# Designing a minibinder against an acylphosphatase

The target is an acylphosphatase from Spirochaetota.

Target sequence: MKTFHIIAEGRVQRVGFRYFVHNAAKSLQIRGWIRNRLDGAIEIMAQGNDENVEKLIYQIKKGPSLAKVIAVTVNIIDYIEFKDFKIKETE

Starting binder: MTNAELLDRYGEQNRDAFTRLFREEIGVDVTLEFEDGNMRVRFLDSGDPDDAITFPLSDFAANDRATAAEIDAQDPREVVAAMEGFVRAYLAAR

All structures here are computed, and every verdict on binding is a prediction from those models, not a measurement.

1. Binder F86, in the third helix, rests against target G16, Y19, F20 and P64. Would F86→K likely compromise the hold of the starting binder, our first incumbent? Prediction: yes, severely. The model cannot place the variant on the target with confidence. Lysine probably fails to replace a broad aromatic ring and brings a charge into a largely nonpolar patch.

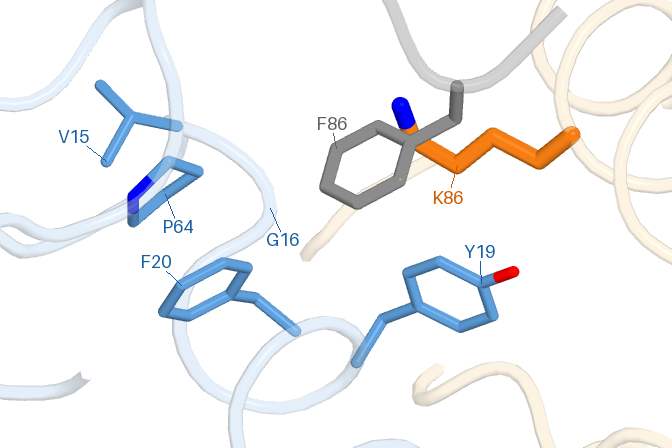
F86→K near target V15, G16, Y19, F20 and P64, with the old side chain gray, the new one orange and target residues blue. Here and below, any dashes link polar atoms that lie close in one sampled model; some don't hold up in repeat predictions, and the text doesn't count them.

2. Binder A62, in a loop, grazes target R14. Could A62→L give a tighter hold? Prediction: no, the hold stays similar, and the incumbent remains. Leucine also only brushes R14, so the extra bulk apparently finds little to lie against.

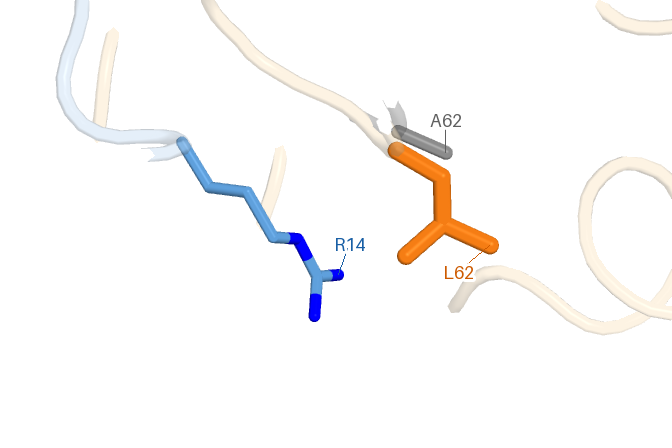
A62→L beside target R14.

3. In the binder's third helix, A82 sits against target V15, and F86 covers the patch around target Y19 and F20. Does A82→M + F86→L make the binder stickier? Prediction: no, far less sticky. No reliable bound arrangement emerges. Leucine is nonpolar but lacks the ring's flat face, while methionine may crowd V15. Either could be responsible.

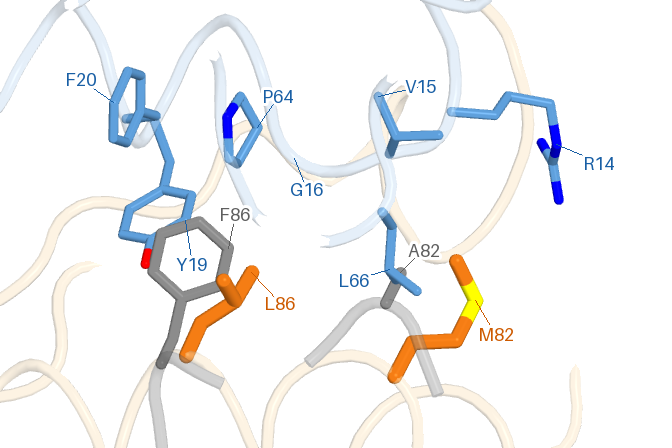
F86→L + A82→M among target R14, V15, G16, Y19, F20, P64 and L66.

4. Binder Q74, in a loop, hydrogen-bonds to target R14, while F86 lies on the aromatic patch. What is the net effect of Q74→K + F86→I? Prediction: a large net loss in binding. The binder's placement becomes uncertain. Lysine would put a positive charge beside an arginine, and branched isoleucine may cover the patch poorly, but the two effects cannot be separated.

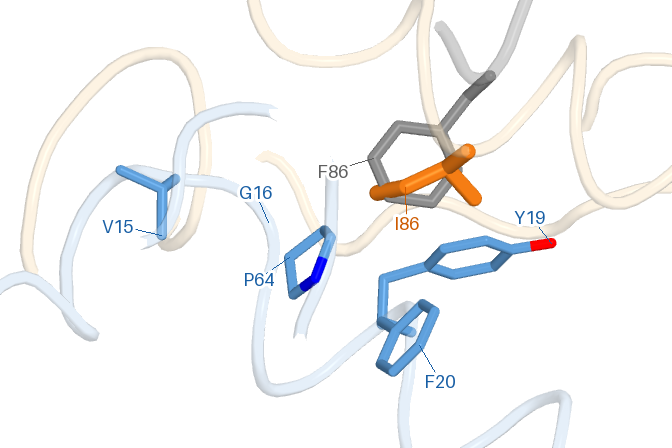
F86→I near target V15, G16, Y19, F20 and P64.

5. Binder L21, in the first helix, has no lasting contact with the target, whereas F86 meets target G16, Y19, F20 and P64. Rate L21→A + F86→E: helps, hurts or neutral? Prediction: it hurts badly. Again the model finds no dependable complex. Burying a carboxylate against nonpolar surface is probably costly, though shortening L21 could also weaken the binder's own fold.

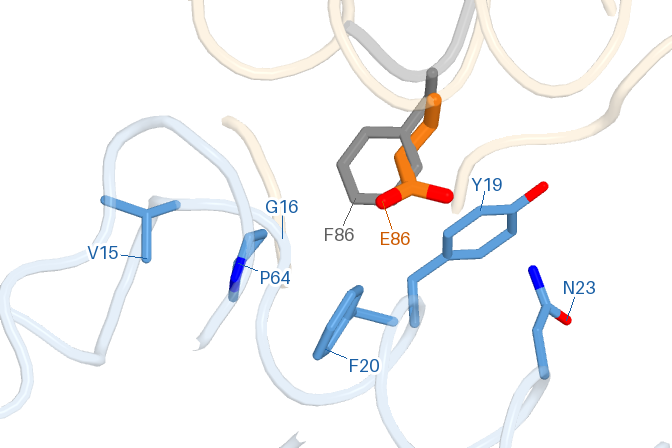
F86→E near target V15, G16, Y19, F20, N23 and P64.

6. Binder A62 makes only glancing contact with target R14. Would A62→V likely compromise the hold? Prediction: unlikely; the hold probably stays the same, and the incumbent stands. Valine skims R14 just as alanine and leucine do, suggesting that this position tolerates extra nonpolar bulk without profiting from it.

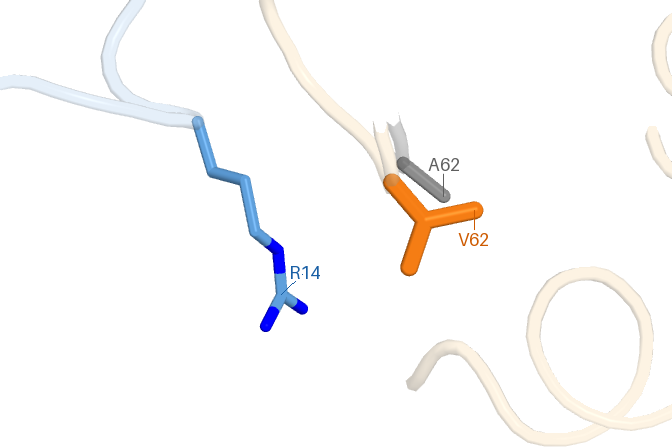
A62→V beside target R14.

7. Binder A82 touches target V15, and F86 lies against target Y19, F20 and their neighbors. Could A82→Y + F86→Y tighten the hold? Prediction: no, a much looser hold. The variant has no trustworthy position on the target. Tyrosine keeps the ring at 86, but its hydroxyl may be hard to accommodate, and a ring at 82 may simply be too large. Every variant lacking F86 so far fares badly, although only F86→K tests that position alone.

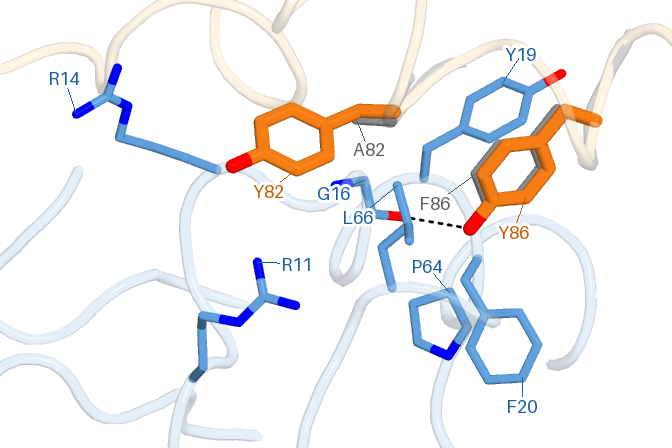
F86→Y + A82→Y among target R11, R14, G16, Y19, F20, P64 and L66.

8. Binder Q74 forms a hydrogen bond with target R14. Does Q74→E make the binder stickier? Prediction: no, about equally sticky, so the mutation is not kept. Glutamate forms a salt bridge with R14, and the backbone of binder A61 gains a hydrogen bond to the same arginine, but binder A82 loses its contact with target V15. The gains and the loss may cancel.

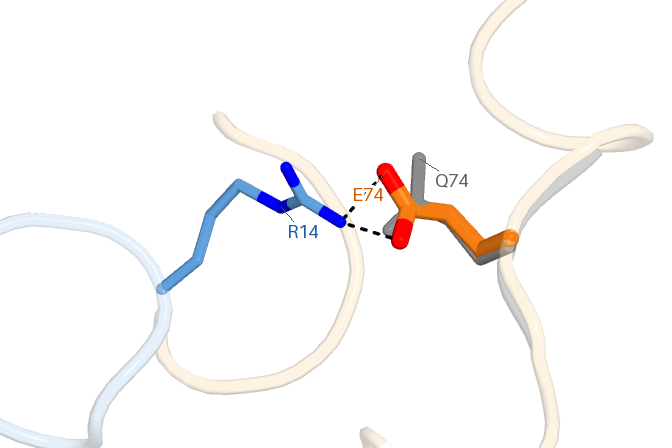
Q74→E beside target R14.

9. Binder N63, in a loop, lies just within reach of target Q13, N36 and T90. What is the net effect of N63→D? Prediction: a net gain in binding, and this variant becomes the incumbent. Aspartate hydrogen-bonds to target N36. It is nearly the same shape as asparagine, but its charged oxygens are stronger acceptors, which plausibly turns a loose approach into a defined bond.

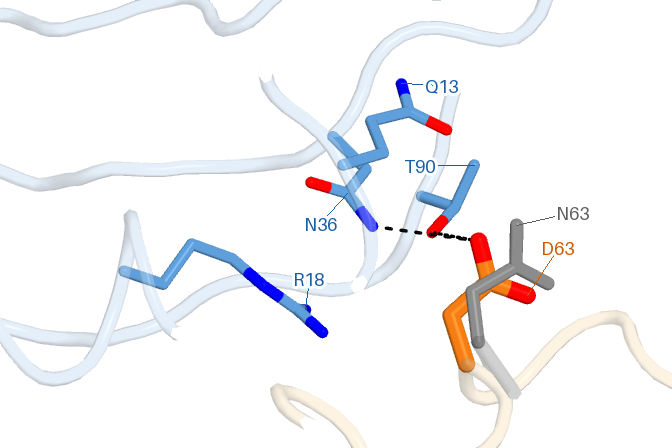
N63→D near target Q13, R18, N36 and T90.

10. Binder loop residue A61 brushes target R14, and A82 rests on target V15. Rate A61→I + A82→R: helps, hurts or neutral? Prediction: it hurts greatly, and the incumbent stays. I61 still hardly meets R14. R82 reaches target L66 and hydrogen-bonds to the backbone of R14, but it also brings its positive charge close to that arginine's. Repulsion and the lost fit on V15 may outweigh the new contacts, though I61 could share the blame.

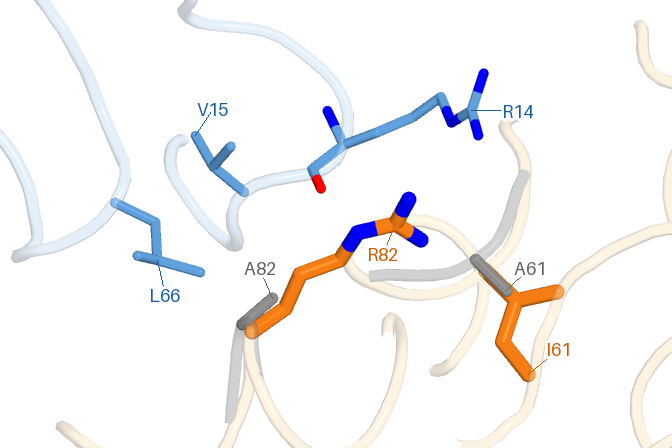
A82→R + A61→I near target R14, V15 and L66.

11. Binder D16, in the first helix, makes no persistent target contact, and A62 grazes target R14. Would D16→A + A62→P likely compromise the hold? Prediction: unlikely; the hold would probably tighten. Both mutations join D63 in the new incumbent. P62 now nestles against R14, while A16 stays out of contact. Since leucine and valine bring no benefit at 62, proline may act by stiffening the loop in a useful shape. Alanine could also stabilize its helix, so neither mutation earns sole credit.

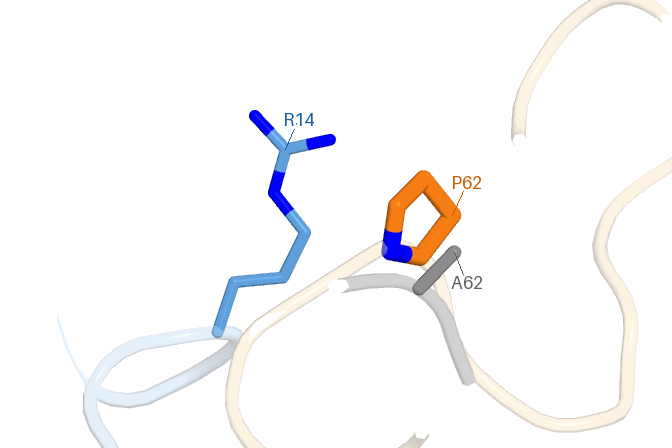
A62→P beside target R14.

12. Binder loop residue D64 hydrogen-bonds to both the side chain and backbone of target T90, but sits near the like charge of target E89. Could D64→L give a tighter hold? Prediction: no, a far looser one. Leucine only skims E89, and the bonds to T90 disappear. Those bonds appear to be worth much more than relief from the repulsion.

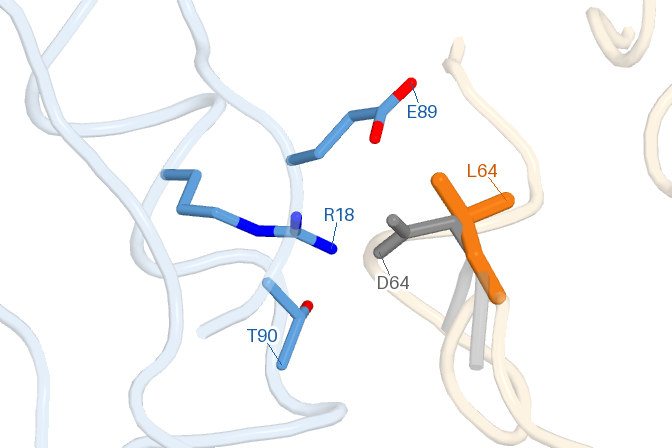
D64→L near target R18, E89 and T90.

13. Binder F60, in the same loop, lies against target V15, G16 and Y19, while D64 bonds to target T90 near E89. Does F60→I + D64→R make the binder stickier? Prediction: no, much less sticky. The model cannot settle on a convincing complex. Arginine might seem a good match for E89, but like leucine it gives up the carboxylate that engages T90. Losing the ring at 60 may add to the damage.

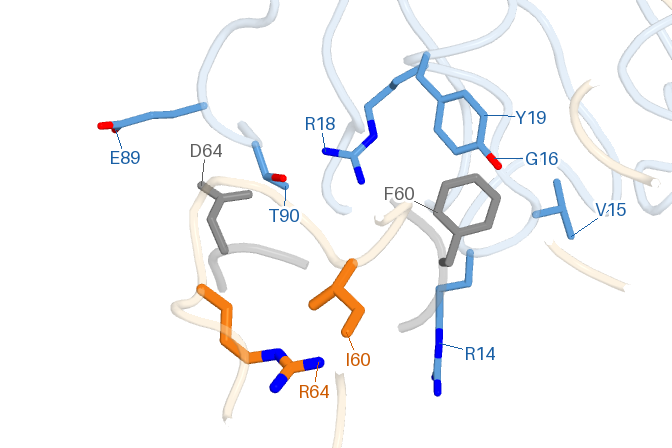
D64→R + F60→I among target R14, V15, G16, R18, Y19, E89 and T90.

14. In the incumbent, binder D63 hydrogen-bonds to target N36 and T90, and A82 touches target V15. What is the net effect of D63→E + A82→F? Prediction: a large net loss in binding. E63 gives up those bonds and merely brushes target R14, while F82 lies on V15 and G16.

The binder also shifts: its A4 meets target E89 and its N38 meets target I87, but its P56, S58 and D59 lose contacts with target Y19, R18 and V15, respectively. The longer acid may miss its partners, or the bulky ring may lever the binder out of place.

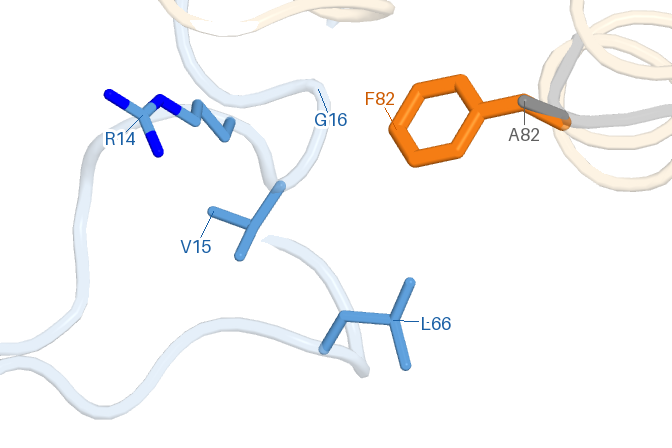
A82→F near target R14, V15, G16 and L66, with the old binder laid onto the new pose.

15. Binder loop residue S58 hydrogen-bonds through its backbone to target R18, while binder Y90, in the third helix, has no regular target contact. Rate S58→D + Y90→F: helps, hurts or neutral? Prediction: neutral, so neither is kept. D58 retains the backbone bond and adds a salt bridge to R18, binder D59 gains a bond to the backbone of target F17, and F90 stays out of contact. R18 already pairs with D59, so another acid may have little to offer.

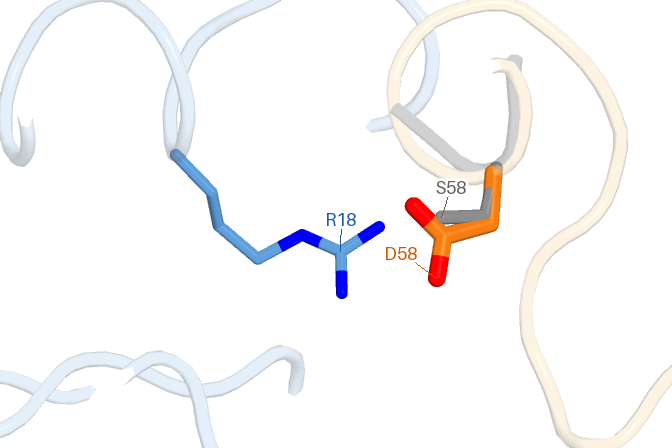
S58→D beside target R18.

16. Binder P62 rests against target R14, and Q74 hydrogen-bonds to it. Would P62→L + Q74→F likely compromise the hold? Prediction: yes, greatly. L62 still lies against R14, but F74 makes only faint contact and cannot supply the hydrogen bond. Glutamine and glutamate both give R14 a polar partner, which may be what is missing here. Losing proline's rigidity could matter too.

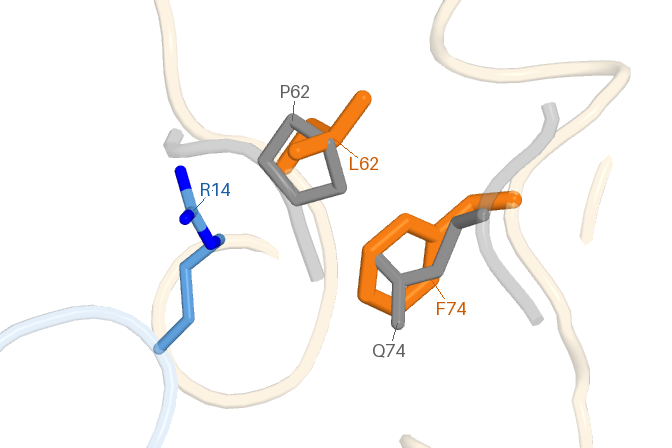
P62→L + Q74→F beside target R14.

17. Binder F55, in the third strand, sits against target Y19, while loop residue A66 has no sustained target contact. Could F55→L + A66→G give a tighter hold? Prediction: yes, a tighter hold, and both mutations enter the incumbent. L55 keeps the contact with Y19, and G66 remains out of contact. Binder D64 now presses against target E89, and binder F60 no longer rests on Y19. These contacts do not clearly explain the gain. Leucine may fit more easily, or glycine may let the loop relax.

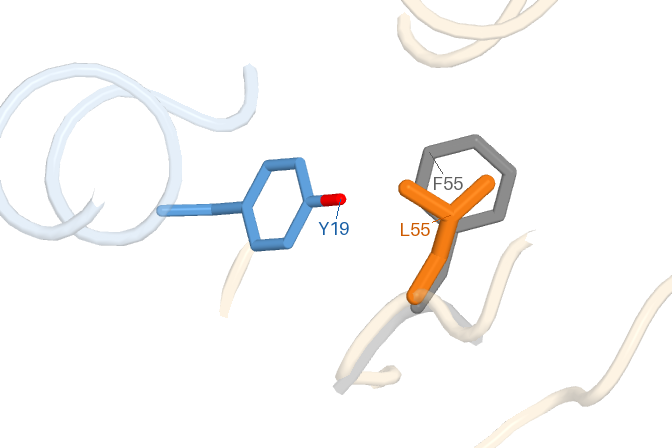
F55→L beside target Y19.

18. Binder loop residue D59 lies against target G16 and R18, forms a salt bridge with R18, and hydrogen-bonds to the backbone of Y19. Its own backbone bonds to those of target V15 and G16. Binder G85, in the third helix, grazes target S65. Does D59→A + G85→S make the binder stickier? Prediction: no, far less sticky. A59 keeps only the backbone bond to G16, while S85 gains a hydrogen bond to S65. Dismantling the aspartate's network is the likelier cause, though serine is not tested alone.

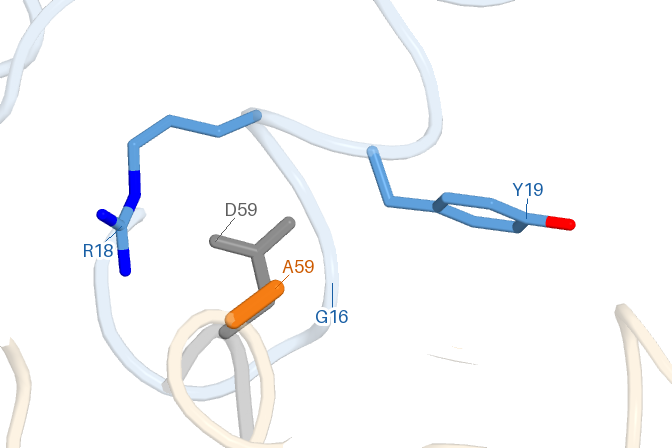
D59→A near target G16, R18 and Y19.

The best design overall is variant 17, carrying D16→A + F55→L + A62→P + N63→D + A66→G. It is predicted to bind far better than the starting binder, and its interface is modeled with confidence.

Final binder: MTNAELLDRYGEQNRAAFTRLFREEIGVDVTLEFEDGNMRVRFLDSGDPDDAITLPLSDFAPDDRGTAAEIDAQDPREVVAAMEGFVRAYLAAR

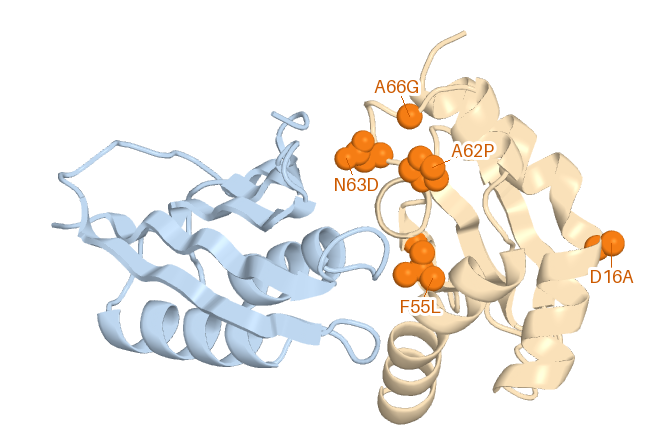
The final complex, with the target pale blue, the binder pale orange and side chains that differ from the start as orange spheres.

On the nonpolar side of this site, the predictions favor phenylalanine at binder position 86, covering target G16, Y19, F20 and P64. Binder F60 and a small A82 lie on target V15, while L55 and P56 meet target Y19, where position 55 does not need a ring. Replacing F86 or enlarging A82 consistently accompanies weaker predicted binding, although most of that evidence comes from paired mutations.

On the polar side, the predictions favor short acidic side chains in the binder's loop: D59 for target R18 and the nearby backbone, D63 for target N36 and T90, and D64 for T90, even with E89 close by. Target R14 appears best served by proline at 62 and a hydrogen-bond acceptor at 74. The models argue against putting charge on the aromatic patch, placing positive residues beside R14, or trading the loop's hydrogen bonds for nonpolar bulk. Extra salt bridges to arginines that already have a partner bring no predicted gain.